# Design review of a minibinder against an FHA domain-containing protein

Target, an FHA domain-containing protein (possibly a single domain of it): MASLSQLVDNVVVNTFELQQPVIRIGRRPDNNICIDEISVSGQHAVIEVVPNAYLEGTVDFYIVDSNSTNGTFVNDLRVEGRQRLNSNDMIRIGWNEFRFIDEEENALEKTAYILD

Starting minibinder, 94 residues: SNLTASERRAMQIGLPALQKVFDELGLSTDDIDVDLDEFISFVRRLADKEYGGLSAFLSSIAGLSEAEAQARFEELFRNNADAVREFYDAVAAQ

Here is the predicted structure of the unmutated complex.
Amino acid sequence: MASLSQLVDNVVVNTFELQQPVIRIGRRPDNNICIDEISVSGQHAVIEVVPNAYLEGTVDFYIVDSNSTNGTFVNDLRVEGRQRLNSNDMIRIGWNEFRFIDEEENALEKTAYILD
Amino acid sequence: SNLTASERRAMQIGLPALQKVFDELGLSTDDIDVDLDEFISFVRRLADKEYGGLSAFLSSIAGLSEAEAQARFEELFRNNADAVREFYDAVAAQ
């Protein structure tokens, strides 16, 4: 289970479950995640959900900027190509901030730490 | 163009204020998106004219509620409607 939680002053104001193979993000209402705020391009970014080749039944998440006016940022770094998302990454779309959470990644990381 | 974290948070309130004033002027936002560097420059130009600078303007709203801060941006834009139309035209022409 994975989600994007929208933050305003570090307070979660919306949460979006990432349940499609391709999640379109932008200001236009035909996006899966619609951000009605003018710093956001009509089609701003895409999150791609890709089956993991090594861990059956798990997926990896990638973000791509769709040539937006204001860019897409992960942990304050501009996304230039196709970038893998890690749980707890901060995503910024225009002046809109989101926390990416991947519950399965968190569980796997915890298990690996315990086995050390 | 580098804003402090407090100044950035205040400027973020200016975007919904600008969108509201575009609406009031009959200027559709369906097919535009605003370059944030240009928005900051625009607000700076208005603040230079009306308040003695961007820092002075942003300081004047830093302790206000979100609703009060938005009203201050709305007032700034409404008092400068011709400049707002010019900014919209520039954004729409891109």
């Amino acid at each position: 289970m994975a989600s994007l939680s929208q933050l305003v002053d570090n307070v979660v104001v919306n949460t979006f479950e990432l349940q499609q193979p391709v999640i379109r993000i932008g200001r236009r209402p035909d996006n899966n995640i619609c951000i009605d705020e003018i710093s956001v391009s009509g089609q701003h970014a895409v999150i791609e959900v890709v089956p993991n080749a090594y861990l059956e039944g798990t997926v990896d998440f990638y973000i791509v900027d769709s040539n937006s006016t204001n860019g897409t940022f992960v942990n304050d770094l501009r996304v230039e190509g196709r970038q893998r998302l890690n749980s707890n990454d901060m995503i910024r779309i225009g002046w809109n901030e989101f926390r990416f959470i991947d519950e399965e990644e968190n569980a796997l990381e915890k298990t690996a730490y315990i086995l050390d | 163009s580098n804003l402090t974290a407090s100044e950035r948070r205040a400027m973020q309130i200016g975007l919904p204020a600008l969108q509201k004033v575009f609406d009031e002027l009959g200027l559709s936002t369906d097919d535009i998106d605003v370059d944030l560097d240009e928005f900051i420059s625009f607000v700076r130009r208005l603040a230079d004219k009306e308040y003695g600078g961007l820092s002075a303007f942003l300081s004047s709203i830093a302790g206000l509620s979100e609703a009060e801060a938005q009203a201050r941006f709305e007032e700034l834009f409404r008092n400068n409607a011709d400049a707002v139309r010019e900014f919209y035209d520039a954004v729409a022409a891109q």

The site lay mostly on target loops, around R27, I38 to S41, T69, N70, G94 and W95. Binder helix 1 lay against target I38 and W95. The following binder loop hydrogen-bonded to target R27, I38, S41, T69 and N70, and helix 2 returned to W95. All structures and binding effects here were computed rather than measured, and may be mistaken.

## Helix 2 and the loop leading into it

The first candidate, D48→S, scored about level with the starting design, which remained the incumbent, the best design so far. Neither side chain at this helix 2 position kept contact with the target. Elsewhere, binder R8 settled against target W95 and binder Q12 hydrogen-bonded to that residue's backbone, without a net benefit.

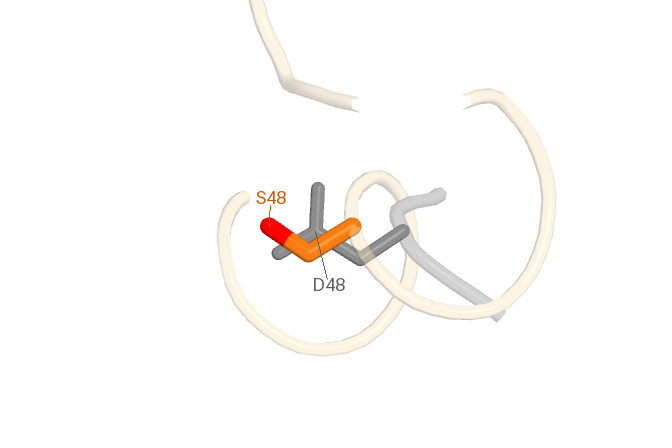
D48→S, with the old side chain gray and the new one orange; target residues, blue in close-ups, are too distant to appear here. The close-ups each come from a single predicted structure, whose polar contacts are dashed; the text counts only contacts that most of the models share.

F39→V, also in helix 2, scored below the incumbent. The phenylalanine had rested against target W95, and valine did not keep that contact, probably because it is too short to reach the indole ring. Binder D35 also lost touch with target T69.

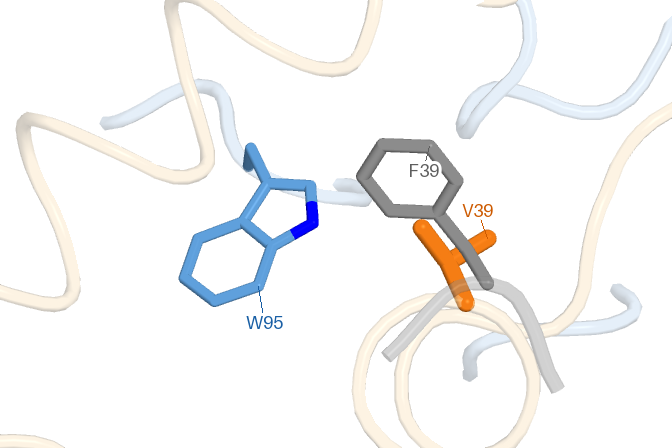
F39→V beside target W95.

For T29→G in the loop, the predicted effect was negative. Glycine preserved the backbone hydrogen bond to target R27 but gave up threonine's packing against target I38, and the salt bridge from binder R9 to target D9 disappeared. Lost packing and a more flexible loop are plausible causes.

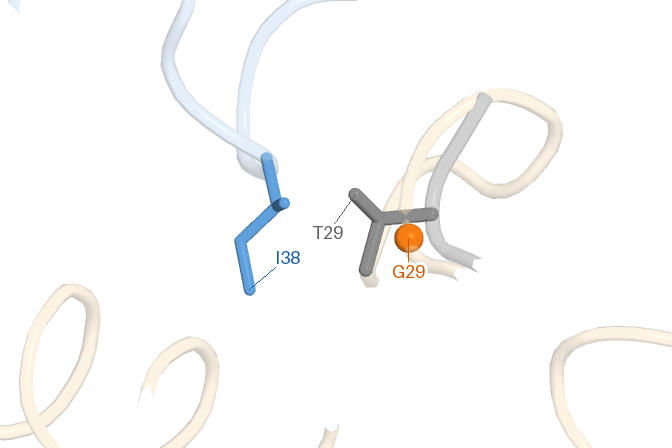
T29→G beside target I38.

L36→P scored far below the incumbent, and the binder could not be placed reliably. At the start of helix 2, leucine had nestled among target S39, N70, G94 and W95 while its backbone hydrogen-bonded to N70. Proline has less reach, a constrained backbone and no amide hydrogen, so it may have disrupted both roles.

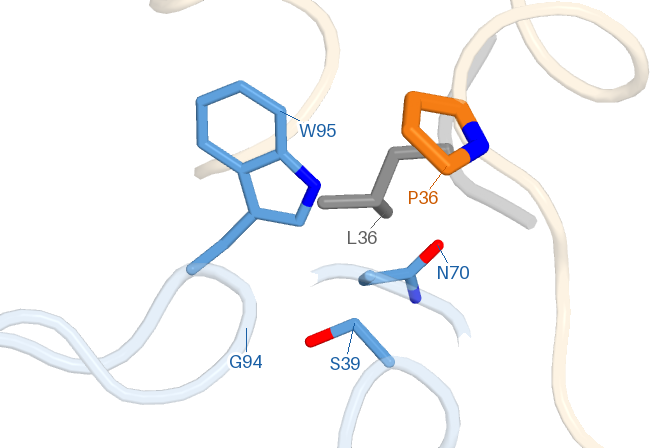
L36→P among target S39, N70, G94 and W95.

## The helical faces at target W95

The change I40→T had a negative predicted effect. Isoleucine in helix 2 had leaned on target W95, whereas threonine made no lasting contact. The smaller side chain presumably left part of the indole uncovered.

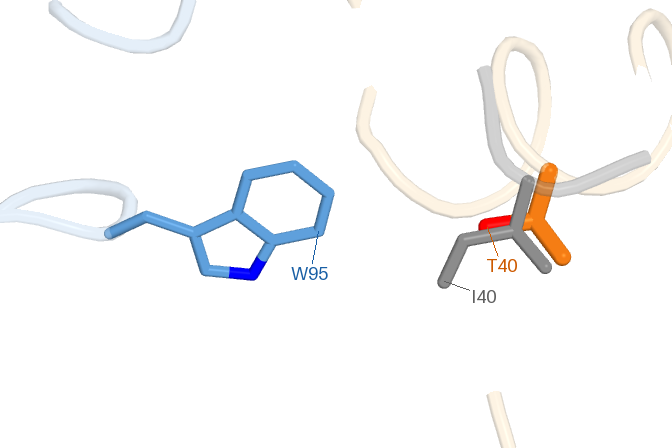
I40→T beside target W95.

With M11→R in helix 1, the predicted effect was strongly negative. Methionine had lain against target W95, and no dependable binding arrangement emerged with arginine. A likely reason is the cost of burying a charge where a flexible, nonpolar side chain had fitted.

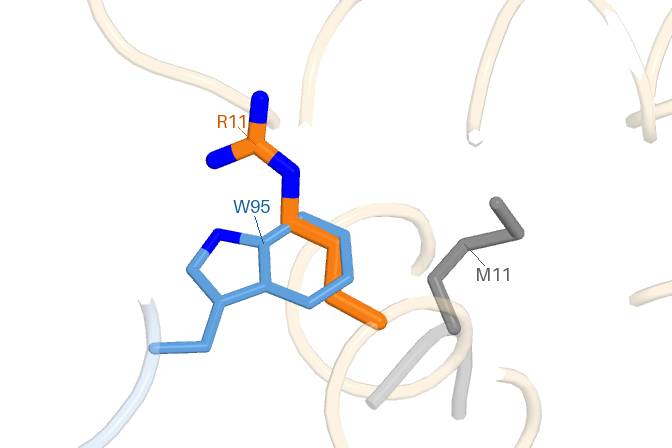
M11→R beside target W95, with the variant laid onto the earlier design's pose.

## Around target I38 and T69

The loop candidate D35→L scored below the incumbent. Leucine touched target T69 just as aspartate had, and binder D33 even gained a salt bridge to target R27, so the contacts do not explain the decline. This position just before helix 2 may prefer a small polar residue able to cap the helix.

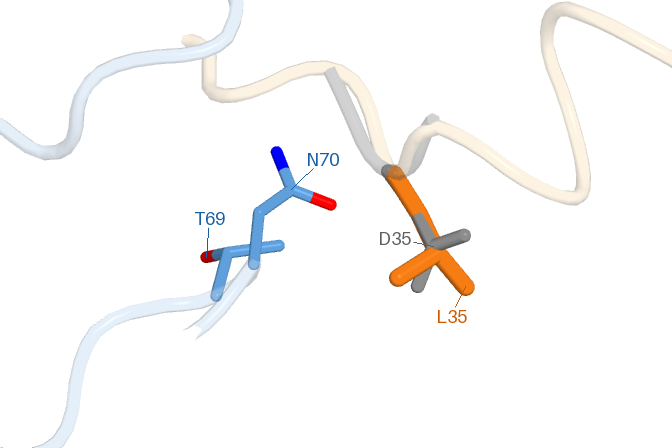
D35→L beside target T69 and N70.

F22→M + E38→P + A69→K together scored far below the incumbent and left the binder's placement uncertain. Binder F22 had only grazed target I38, and binder E38 and A69 had made no regular contact. Proline within helix 2 could have distorted the fold, but its effect cannot be separated from the other changes.

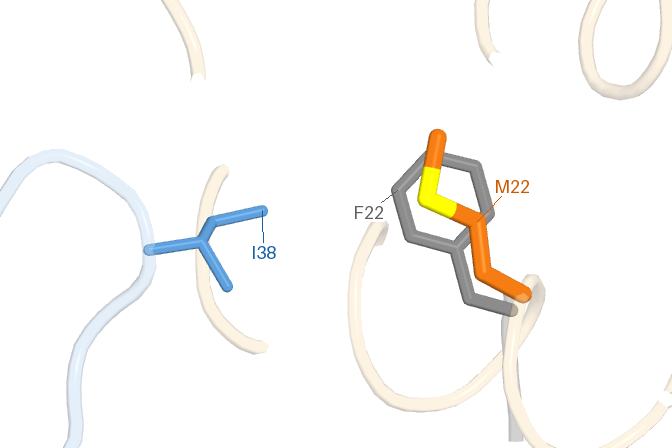
F22→M beside target I38.

The predicted effect of V34→F was roughly neutral. Phenylalanine retained the packing against target I38 and the backbone hydrogen bond to target N70, although the main-chain pairing with I38 was lost. Binder R8 gained contact with target W95 but also approached the like charge of target R92. These gains and losses may have cancelled.

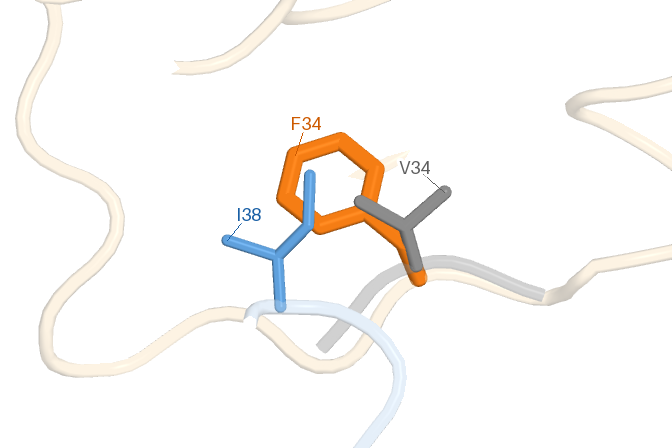
V34→F beside target I38.

D33→N scored below the incumbent. Aspartate had hydrogen-bonded to target S41 and T69, while asparagine touched both without forming those bonds. Since the side chains are nearly the same size, the result suggests that these hydroxyl-bearing target residues favor a carboxylate as their partner.

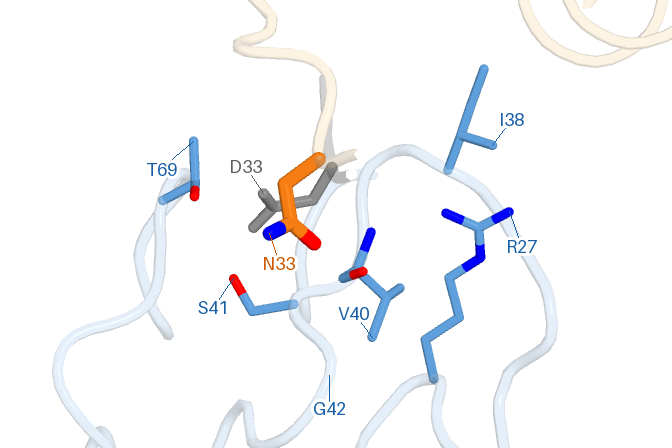
D33→N with target R27, I38, V40, S41, G42 and T69.

## Where helix 2 meets the target loops

L36→Y had a negative predicted effect. Tyrosine kept the backbone hydrogen bond to target N70 and the contact with target W95, but lost leucine's packing against target S39, N70 and G94. A long, flat ring seems to fit this recess less well than a branched aliphatic group.

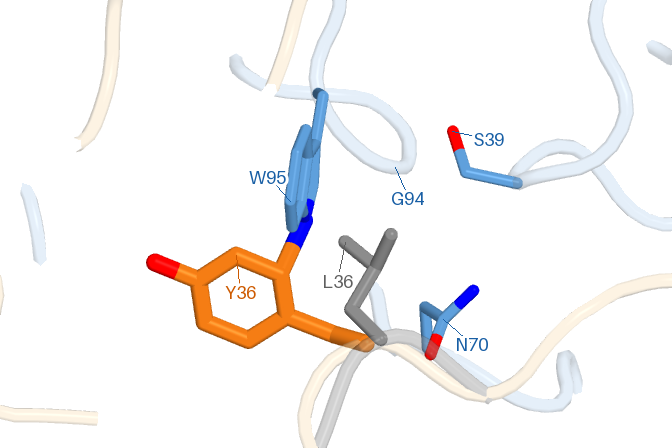
L36→Y among target S39, N70, G94 and W95.

F39→Y scored above the incumbent and was carried forward. Tyrosine preserved the aromatic contact with target W95, while binder R8 joined in against that residue and binder Q12 bonded to its backbone. Less favorably, R8 neared target R92 and binder D30 lost its backbone bond to target R27. The same W95 gains had accompanied the neutral D48→S, and the new hydroxyl showed no hydrogen bond to the target, so the contacts leave the benefit largely unexplained.

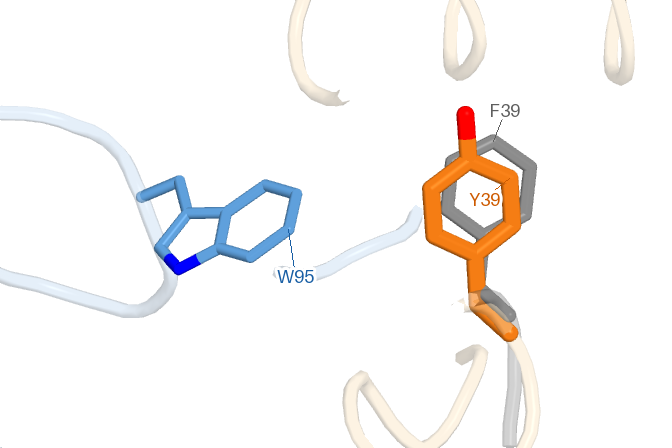
F39→Y beside target W95.

For P16→N + L27→K + D35→N, the predicted effect was positive, and all three changes entered the incumbent. Binder positions 16 and 27 had no sustained target contact before or after, and N35 touched target T69 as aspartate had. Elsewhere, binder Q12 gained hydrogen bonds to target E37 and N96, and binder F22 came against target I38. Removing a proline may have let helix 1 sit more favorably, though no change can be credited individually.

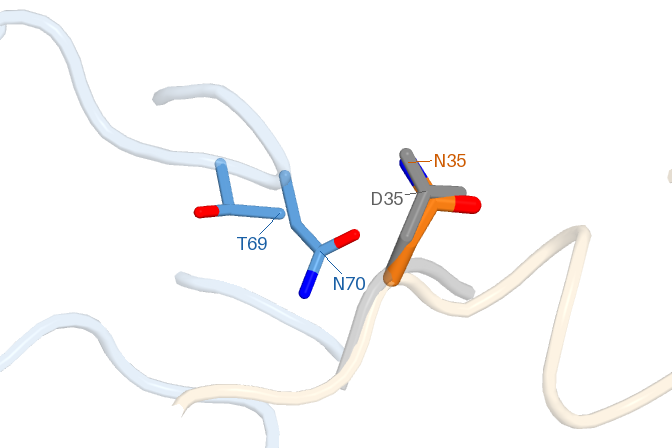
D35→N beside target T69 and N70.

## Helix 1 and the target loop from D36 to S41

D23→E in helix 1 scored above the incumbent and replaced it. Neither acid held a contact with the target. Binder I32 gained packing against target I38 as binder T29 lost it, binder D33 added packing against target T69, and binder E66 came near the like charge of target D9. The benefit was probably indirect, perhaps reflecting glutamate's greater preference for helices.

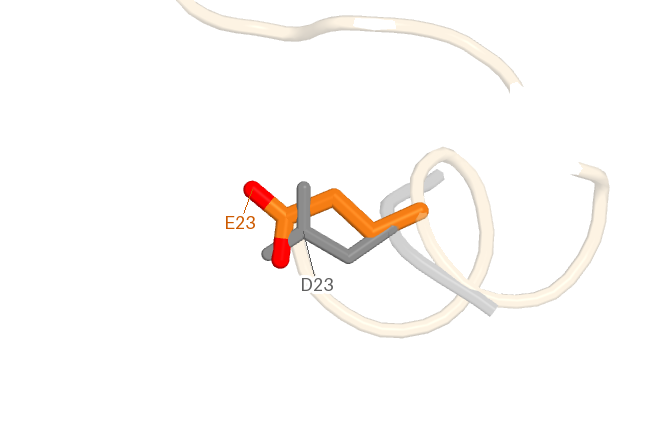
D23→E, with no target residue near enough to be drawn.

Q19→R scored about the same as the incumbent and was not retained. Arginine stayed against target I38 and added a salt bridge to target D36 and a hydrogen bond to its backbone, while binder I32 lost its contact with I38. A surface salt bridge may return little more than it costs to shed water and immobilize a long side chain.

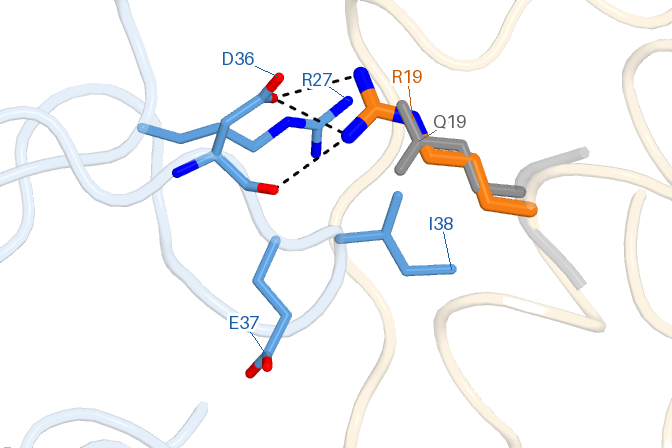
Q19→R with target R27, D36, E37 and I38.

The combination L15→F + V34→L + Y39→I had a strongly negative predicted effect, with no trustworthy model of the complex. Binder L15 had spanned target E37, I38 and W95, binder V34 had engaged target I38 and N70, and binder Y39 had covered W95. Losing the ring at position 39 echoes F39→V, but crowding at positions 15 or 34 could also have contributed.

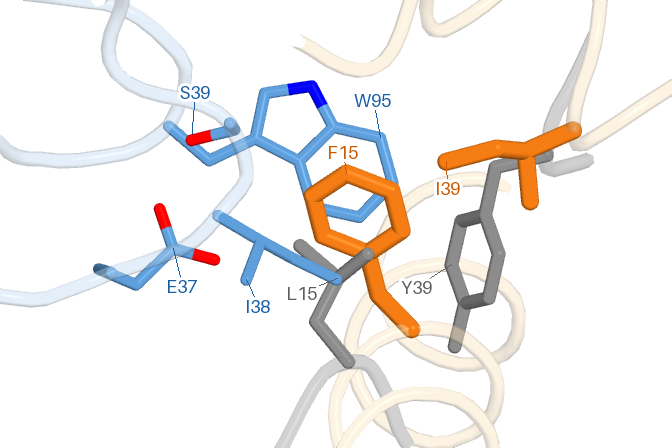
L15→F + Y39→I with target E37, I38, S39 and W95.

R9→I + Q12→M + D33→S scored below the incumbent. Binder position 9 was only at the fringe of the interface before and after. Methionine at 12 still lay against target W95 but lost the hydrogen bonds to target E37, N96 and the W95 backbone. Serine at 33 merely brushed the surface where aspartate had bonded to target S41 and T69. These polar losses probably outweighed a new salt bridge between binder R8 and target E97.

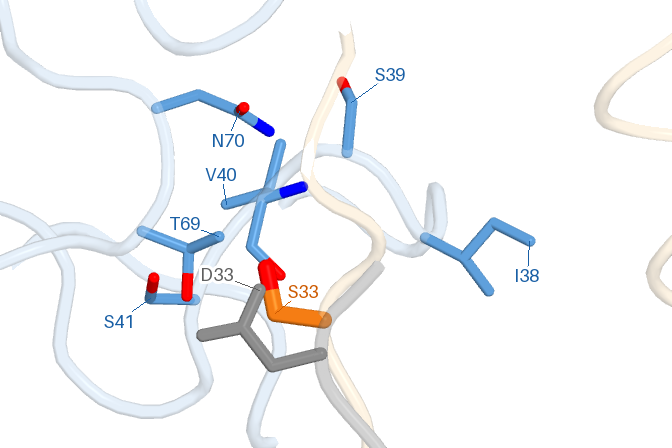
D33→S with target I38, S39, V40, S41, T69 and N70.

## The rim around target W95

With Q12→M + L15→H + N35→D, the candidate scored far below the incumbent. Methionine again gave up glutamine's hydrogen bonds, and aspartate at 35 only skimmed target T69 and N70. Histidine formed hydrogen bonds to target E37 and W95, but binder I32 parted from target I38 and binder I40 from W95. A polar ring may have unsettled this nonpolar cluster, although the share due to each change is unknown.

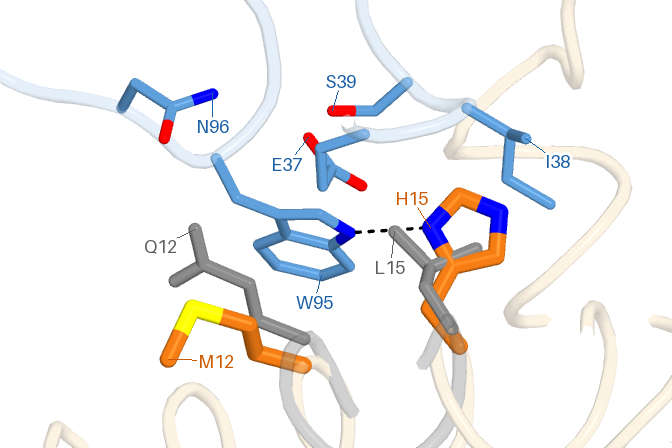
L15→H + Q12→M with target E37, I38, S39, W95 and N96.

I40→Q was about neutral in its predicted effect, and the incumbent stood. Glutamine maintained the contact with target W95 that threonine had lost in an earlier background. This suggests that reaching the indole matters more at binder position 40 than being wholly nonpolar.

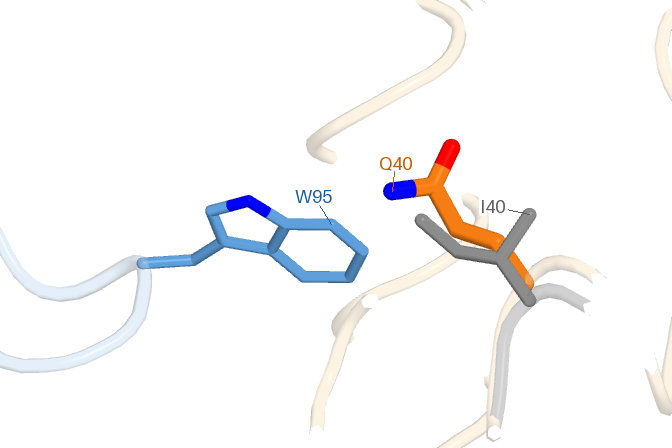
I40→Q beside target W95.

## The whole interface

The best design overall carried P16→N + D23→E + L27→K + D35→N + F39→Y. It scored far above the starting design, and its interface was predicted with confidence.

Final sequence: SNLTASERRAMQIGLNALQKVFEELGKSTDDIDVNLDEYISFVRRLADKEYGGLSAFLSSIAGLSEAEAQARFEELFRNNADAVREFYDAVAAQ

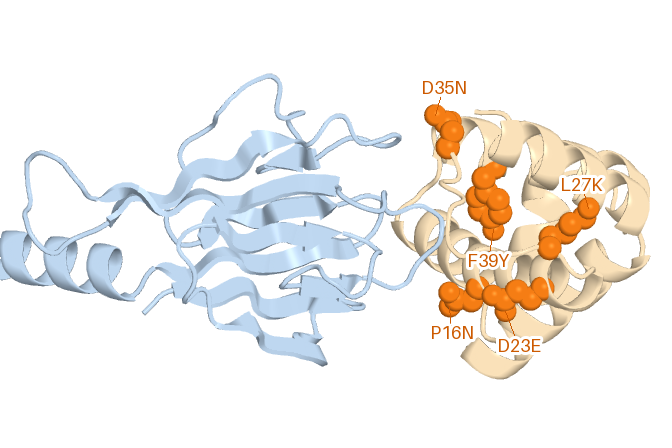
The final complex, with the target pale blue, the binder pale orange and the side chains that differ from the start as orange spheres.

The predictions favor a binder that surrounds target W95 and covers target I38. In the final model, binder L3, R8, M11, Q12, L15, L36, Y39 and I40 lined W95, while binder L15, Q19, I32 and V34 lay against I38. The preferred binder side chains were methionine over arginine at 11, leucine at 36, an aromatic ring at 39 with tyrosine best, and enough length at 40 to reach the indole. Leucine at 15 and a hydrogen-bonding glutamine at 12 also look worth keeping, although they were changed only in combinations.

Along the binder loop, the predictions favor aspartate at 33 facing target S41 and T69, threonine over glycine at 29, and a small polar residue at 35, with the backbone bonded to target R27 and N70. Helix 1 positions away from the target deserve attention too, as glutamate at 23 showed. The changes to avoid are proline near the start of helix 2, a bulky ring at 36, and shortened side chains that no longer reach target W95. An added salt bridge at the edge of the site was not enough to improve predicted binding.